# A nanobody against a Burkholderiales pilus formation protein

The starting design was a 113-residue nanobody (VHH) set against the strands and loops of its target, a pilus formation protein N-terminal domain-containing protein from Burkholderiales.

Target sequence: MLAFGAPAGAQVGVRNFPSDALRATMVVVQPPEIRMDGRTMRLSPGARIFGTTNTVVLSASLVGQELTVNFVADGLGHAHQVWILTPAEAAEKRPRAGDQRNWRTSADGAN

Starting design: QVQLQESGGGLVQPGGSLRLSCAASGTGFSYILMGWYRQAPGKERELVASISSSGKTFYAESVEGRFTISRDNVKNTLYLQMNSLKPEDTAMYYCRDVIGGSWGQGTQVTVSS

A model of the two together, with the target as the first chain:
């Protein structure tokens, strides 16, 4: 069976991400436990992780990988939607979670 | 140096109302998931309500229908309208960047006859 060797739904261009999505380097530790930029976080129940072909990827298949993502958290601060980025998508500037200095888009002194 | 500053707490009778404010300075306030937490004496801090940068809200079950969270991204201010206050709402209230922020000093709310 050869279906796994072909990209399904190849990305046509840079996806549109929600305006409240944040940039992070994600590591899946043991689902639902993840890290975002080294901070411990959880995937929400029903969270979806989308690969570079915009198809759902199982979090267990990602354990231990360092992934550049955009993500949206739910109201509890759990990662609810996560997109594994292509290089073109990763080139876009986007705020990161962290202290207020790290996610500012306007000039301000760094710590 | 203060980056988030809560205000508006006080003493109020059961059934009363208060409006808390949280002023943010030097931040990308418009991009962050903001929340109100509370800590009663001898208890752990708990999330009371949160609001995303796009305005999507979450409420703890104990306050839903009584409290309203809102934000003003022009003034960089977070609000909590607290109605129908009960003695069990007595706590120190804190605003916070839910994902990554430090805790502030808080503002005391006391509901007592």
């Amino acid at each position: 069976m050869l279906a796994f060797g072909a990209p399904a739904g190849a990305q046509v261009g840079v996806r549109n991400f929600p305006s409240d999505a944040l940039r992070a380097t994600m590591v899946v530790v043991q689902p639902p436990e993840i890290r975002m930029d080294g901070r411990t976080m959880r995937l929400s129940p029903g969270a979806r992780i989308f690969g570079t072909t915009n198809t759902v990827v199982l979090s267990a298949s990602l354990v231990g990988q360092e992934l550049t993502v955009n993500f949206v958290a739910d109201g509890l601060g759990h990662a609810h939607q996560v997109w594994i980025l292509t290089p073109a998508e990763a080139a876009e500037k986007r705020p990161r979670a962290g202290d207020q200095r790290n996610w500012r888009t306007s000039a301000d002194g760094a710590n | 140096q203060v980056q988030l500053q809560e205000s508006g707490g006080g003493l109020v009778q059961p059934g009363g109302s208060l409006r808390l404010s949280c002023a943010a300075s030097g931040t990308g306030f418009s991009y962050i998931l903001m929340g109100w937490y509370r800590q009663a004496p001898g208890k752990e801090r708990e999330l009371v309500a949160s609001i995303s940068s796009s305005g999507k809200t979450f409420y703890a079950e104990s306050v839903e229908g009584r409290f309203t969270i809102s934000r003003d991204n022009v003034k960089n201010t977070l609000y909590l309208q607290m109605n129908s206050l009960k003695p069990e709402d007595t706590a120190m209230y804190y605003c916070r960047d839910v994902i990554g922020g430090s805790w502030g000093q808080g503002t005391q709310v006391t509901v007592s006859s």

All structures and binding effects described here came from computation, not experiment. Numbering is sequential along each chain rather than by an antibody scheme, and residues belong to the binder unless marked as the target's.

In CDR1, Tyr31 rested on target Pro95 and Ile32 on target Trp103. Framework Leu47 touched target Leu76, while in CDR2, Phe58 covered target Gly75 and Leu76 and Ser50 hydrogen-bonded to that glycine's backbone. Ile99 of CDR3 lay against target Met41, Phe71 and Ala97. Each trial modified the best design so far, called the baseline.

## CDR3 and the contacts around target Gly75

Trial 1 made Gly100Leu, at a CDR3 glycine that grazed target Arg39 and Gly98. The prediction marked it a loser for binding, and it was dropped. No reliable pose emerged, so contacts could not explain the loss.

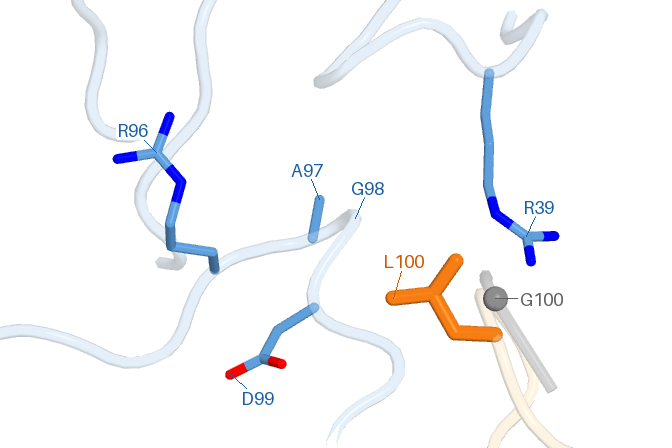
Gly100Leu near target Arg39 and Arg96 to Asp99, with the old side chain gray, the new one orange and target residues blue. Each close-up shows one of several predicted models, with close polar atoms joined by dashes; the text counts only contacts that most of the models share.

Trial 2 made Phe58Tyr, in the ring covering target Gly75 and Leu76. Following the substitution, the modelled complex was about equally stable, and the baseline stood. Tyrosine covered the same residues, suggesting that its hydroxyl added little.

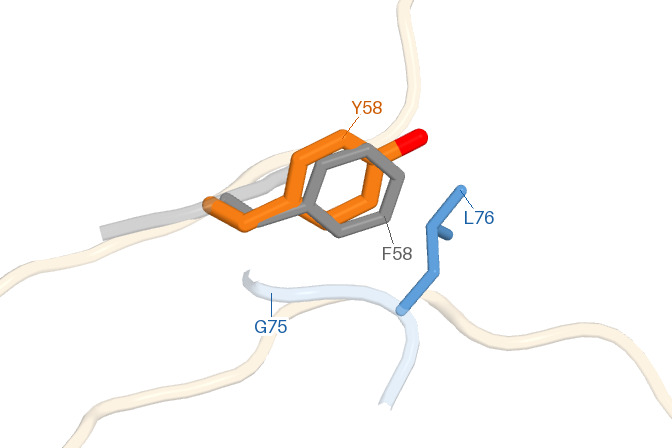
Phe58Tyr beside target Gly75 and Leu76.

Trial 3 combined Phe29Val/Leu33Asn/Val98Ala. Phe29 had brushed target Trp103, while Leu33 and Val98 lightly touched the target's Ala73 to Gly77 stretch. The set was predicted to be highly detrimental to binding and was discarded. The variant could not be placed with confidence. Trimming hydrophobic side chains may have left the binder's loops unsupported, though no one substitution could be blamed.

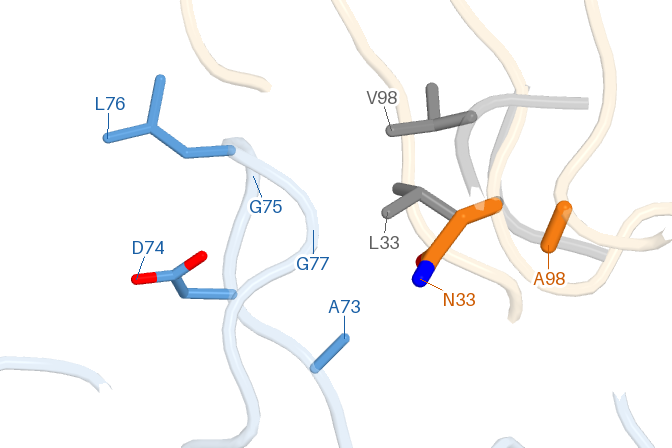
Leu33Asn and Val98Ala, overlaid on the earlier design's pose, near target Ala73 to Gly77.

Trial 4 made Ser50Thr, at the serine bonded to the backbone of target Gly75. Checked in silico, it looked like a major downgrade, and serine stayed. There was no dependable pose. Threonine retains a hydroxyl, so its extra methyl group may have crowded a close approach to the target backbone.

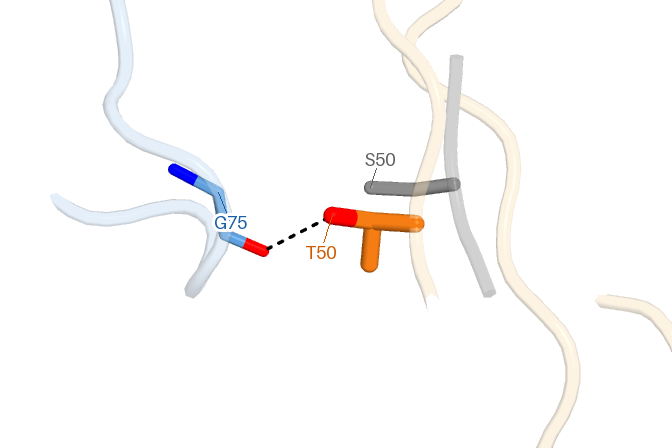
Ser50Thr beside target Gly75.

## CDR1 and the target's C-terminal loop

Trial 5 made Thr27Ser, where threonine skimmed target Gln100 and Trp103. The computed outcome was no real change in binding, and the baseline was kept. The pose shifted and serine grazed target Gln100 and Arg101, contacts that were probably too marginal to matter.

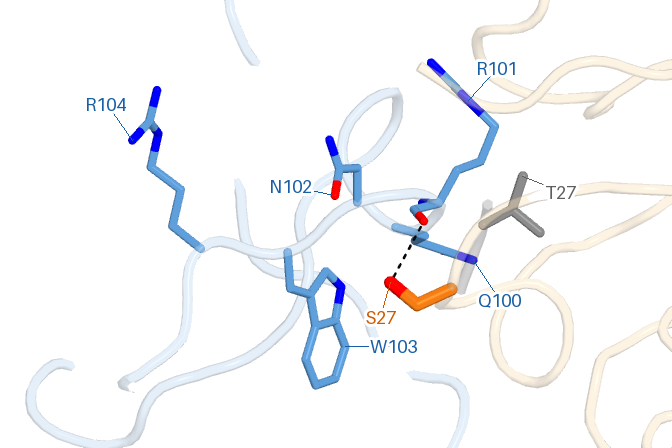
Thr27Ser near target Gln100 to Arg104.

Trial 6 made Ile32Leu, at the side chain resting on target Trp103. The variant was predicted to engage the target about as strongly as the baseline did, and was not adopted. The binder moved and leucine found no steady partner, implying that the tryptophan contact was dispensable.

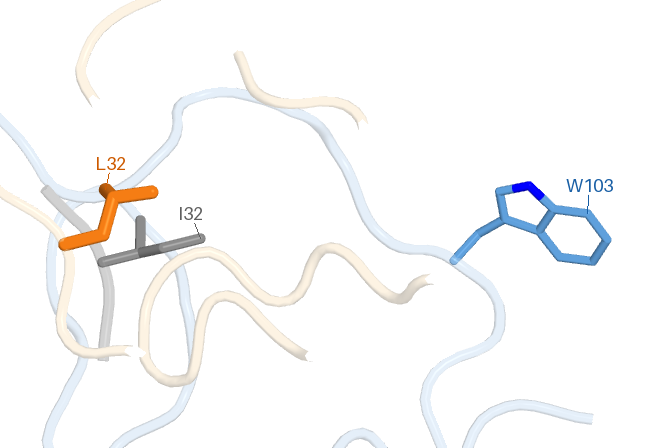
Ile32Leu near target Trp103.

Trial 7 made Ile32Gly, removing that same side chain from target Trp103. The prediction made it a winner for binding, and it became the baseline. In a shifted pose, glycine only brushed target Leu22, but Phe29 gained a backbone-to-backbone hydrogen bond with target Arg101, and Tyr31 gained packing against target Gln100 and Arg101. Glycine's small size or flexibility may have let CDR1 settle against this loop as neither isoleucine nor leucine could.

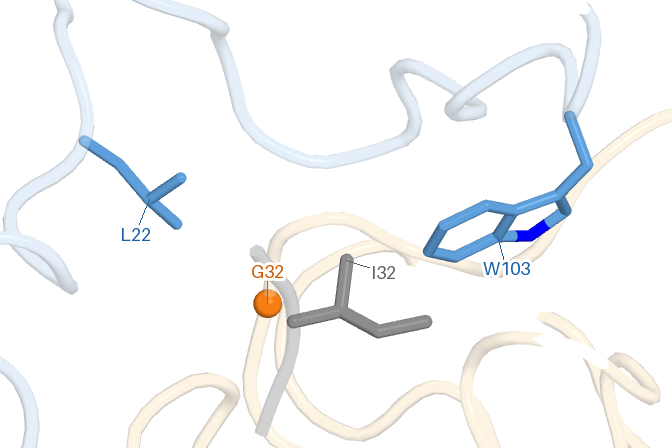
Ile32Gly with target Leu22 and Trp103.

## Contacts across the three CDRs

Trial 8 combined Tyr31Ser/Ser54Ala/Phe58Met. Tyr31 had lain against target Pro95 and Asp99 to Arg101, sharing a backbone hydrogen bond with target Asp99. Ser54 had hydrogen-bonded to target Asp20, and Phe58 had covered target Gly75 and Leu76. Following these substitutions, the modelled complex was far less stable, and the baseline held. Ser31 retained only target Pro95, Ala54 touched target Asp20 without a hydrogen bond, and Met58 reached only target Gly75. Losing either ring or the serine hydroxyl could have contributed.

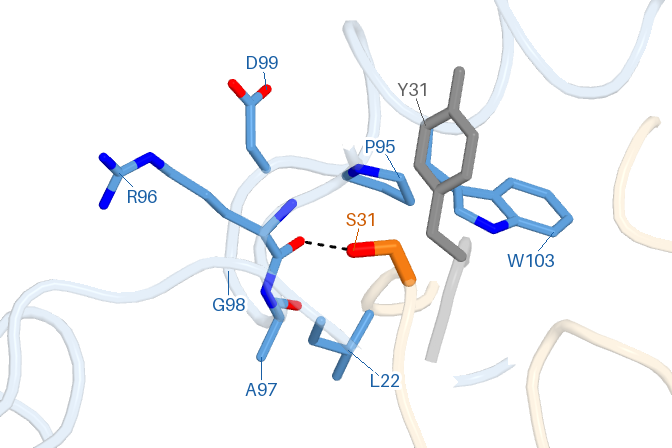
Tyr31Ser among target Leu22, Pro95 to Asp99 and Trp103.

Trial 9 combined Tyr31Ser/Ser53Asn/Phe58Asp, changing the same aromatic residues and a serine that grazed target Asp20. Relative to the baseline, the set was expected to be severely detrimental to binding and was set aside. No trustworthy pose was found. Loss of the tyrosine ring and a charge beside hydrophobic target Leu76 were plausible causes, but neither was isolated.

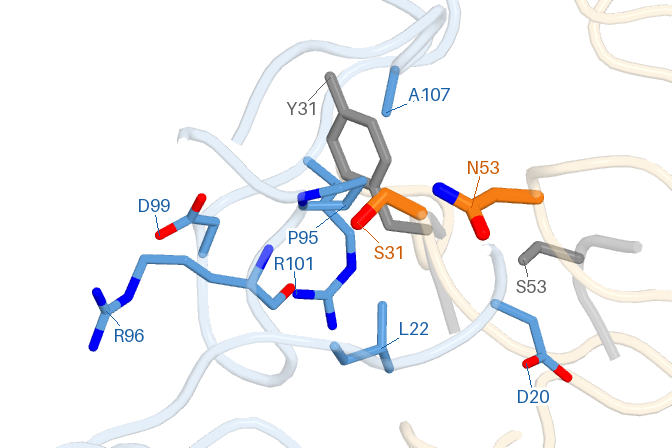
Tyr31Ser and Ser53Asn near target Asp20, Pro95, Asp99 and Arg101.

Trial 10 made Gly100Leu on the baseline carrying Gly32, where the Gly100 backbone hydrogen-bonded to target Arg39. In silico it looked like a probable downgrade and was not kept. Leucine met target Ala97, but the bond to target Arg39 disappeared, Ile99 left target Ala73 and Gly77, and Phe29 lost its bond to target Arg101. In this setting, the added bulk seemed to cost more than it supplied.

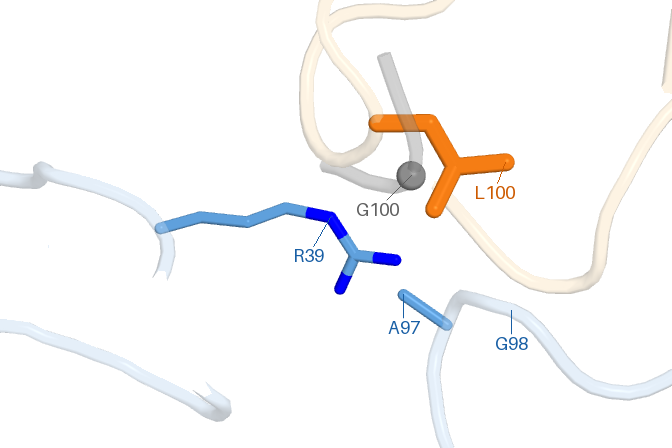
Gly100Leu beside target Arg39, Ala97 and Gly98.

Trial 11 combined Tyr31Leu/Ser54Ala/Val98Ser. Tyrosine had lined the target's C-terminal loop, serine had bonded to target Asp20, and valine had skimmed target Leu76 and Gly77. The predicted outcome was a large loss of binding, leaving the baseline unchanged. Without a reliable pose the cause remained open, although, as in trial 8, both the Tyr31 ring and the Ser54 hydroxyl were gone.

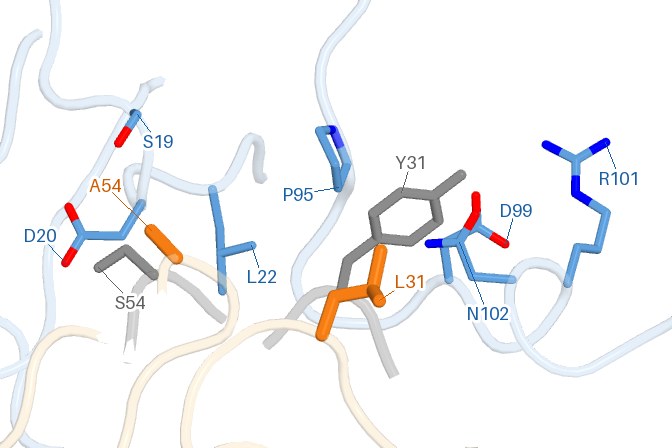
Tyr31Leu and Ser54Ala near target Ser19, Asp20, Pro95, Asp99 and Arg101.

## The CDR2 face

Trial 12 made Ser53Arg, at the serine in light contact with target Asp20. The variant was predicted to engage the target more strongly than the baseline did, and replaced it. Arginine packed against target Asp108 and formed a salt bridge with it. As the pose shifted, Ser54 exchanged packing on target Asp20 for a backbone hydrogen bond to it, Phe29 lost its bond to target Arg101, and Tyr31 left target Gln100. A long, positive side chain apparently paid off by reaching a carboxylate beyond serine's range.

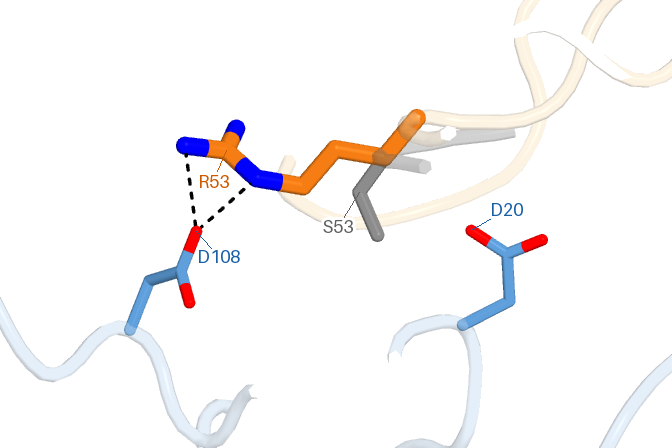
Ser53Arg with target Asp20 and Asp108.

Trial 13 made Ser54Arg, where serine bonded to target Asp20 through both backbone and side chain. This was a predicted loser for binding, so serine remained. Arginine formed a salt bridge with target Asp20 and touched target Asn111, and Tyr31 gained contact with target Leu22. However, the hydrogen bonds from Ser54 and neighbouring Ser52 to the aspartate were lost. That compact network was probably worth more than the charge pair.

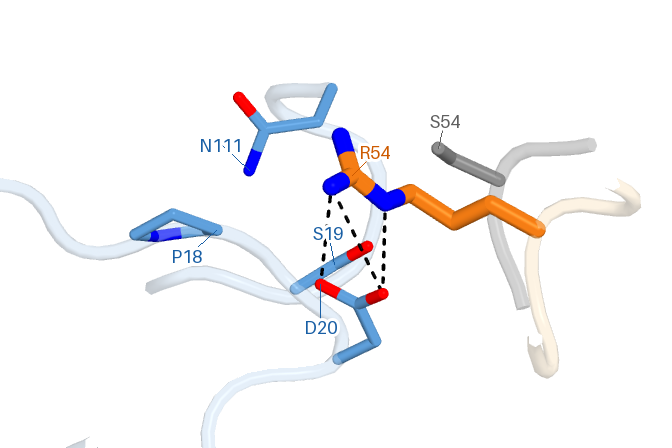
Ser54Arg near target Pro18 to Asp20 and Asn111.

Trial 14 made Phe58Tyr on the baseline carrying Arg53, with the ring still over target Gly75 and Leu76. The computed complex was about as stable as before, and phenylalanine stayed. Tyrosine kept both contacts, while Tyr31 regained its backbone bond with target Asp99 and its packing against target Gln100. Either aromatic ring again seemed sufficient.

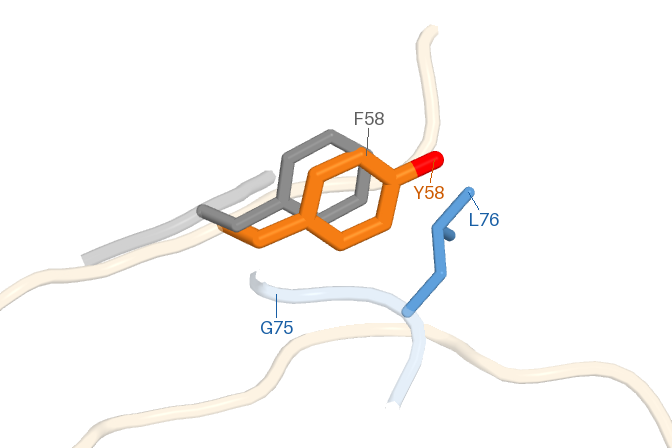
Phe58Tyr against target Gly75 and Leu76.

## CDR3 and the edge of CDR1

Trial 15 combined Thr27Asp/Val98Ile/Ile99Val. Thr27 had bonded to the backbone of target Gln100, Val98 had grazed target Leu76 and Gly77, and Ile99 had contacted target Met41, Phe71, Ala73, Gly77 and Ala97. The set was predicted to be roughly neutral for binding and was not carried forward. Asp27 made a backbone-to-backbone bond with target Asn102, Ile98 kept valine's light contacts, and Tyr31 picked up target Gln100. Val99 retained only target Met41 and Ala97, so gains in CDR1 may have offset thinner packing in CDR3.

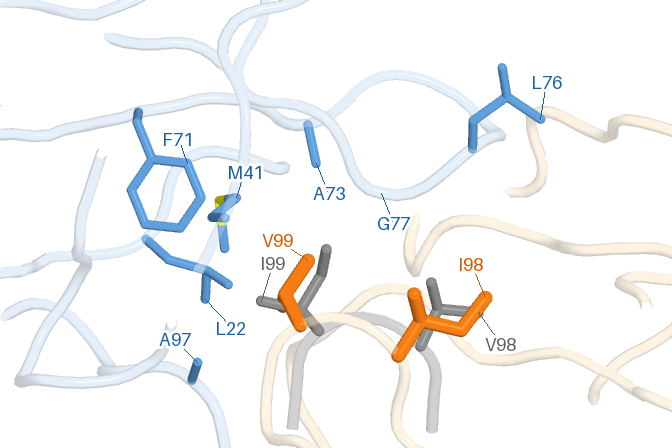
Ile99Val and Val98Ile near target Met41, Phe71, Ala73, Leu76, Gly77 and Ala97.

Trial 16 combined Val98Ile/Ile99Leu/Gly100Leu. Val98 and Ile99 began with the same contacts as before, and the Gly100 backbone bonded to target Arg39. Checked in silico, the set looked like an upgrade and became the baseline. In a shifted pose, Ile98 brushed target Gly75 to Gly77, Leu99 lay against target Ala73, Gly77 and Ala97, and Leu100 against target Arg39 and Ala97. Since Gly100Leu alone had not helped earlier baselines, its new neighbours or the pose reached with Arg53 may have made room for it. The gain could be credited only to the set.

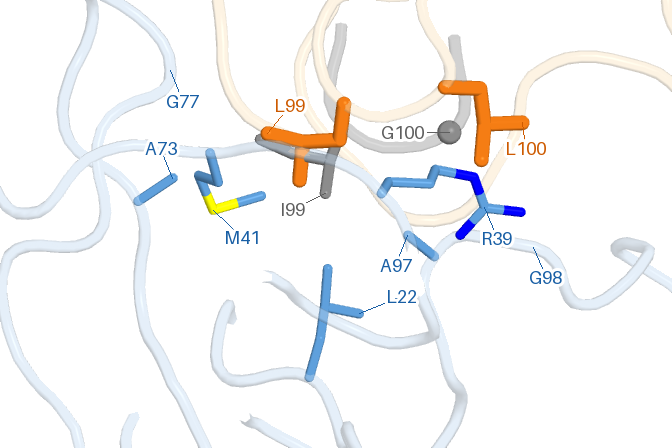
Ile99Leu and Gly100Leu near target Arg39, Met41, Ala73, Gly77 and Ala97.

## The whole interface

The best design came from trial 16 and carried Ile32Gly/Ser53Arg/Val98Ile/Ile99Leu/Gly100Leu. Its predicted binding was far better than that of the starting design, with a confidently modelled interface.

Final design: QVQLQESGGGLVQPGGSLRLSCAASGTGFSYGLMGWYRQAPGKERELVASISRSGKTFYAESVEGRFTISRDNVKNTLYLQMNSLKPEDTAMYYCRDILLGSWGQGTQVTVSS

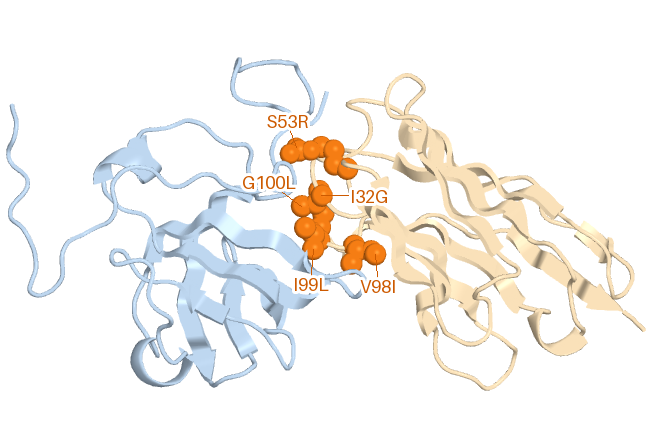
The final complex, with the target pale blue, the binder pale orange and side chains that differ from the start as orange spheres.

In this model Arg53 bonded to the backbone of target Ser19, and Tyr31 was the hydrogen-bond partner of target Asp108, so the earlier salt bridge may not fully explain arginine's value. Framework Asn73 and Asn76 bonded to target Arg101.

Against this target, the predictions favored tyrosine at binder position 31 along the target's C-terminal loop, with glycine beside it at 32. Around target Gly75 and Leu76, they favored serine at 50 and accepted phenylalanine or tyrosine at 58, with Leu33 and Leu47 adding packing. They also favored keeping serines 52 and 54 bonded to target Asp20, with arginine between them, and a hydrophobic Ile-Leu-Leu run at 98 to 100 over target Arg39, Ala73, Gly77 and Ala97. They argued against threonine at 50, arginine at 54, leucine at 100 introduced alone, and combinations that stripped aromatic rings from positions 29, 31 or 58.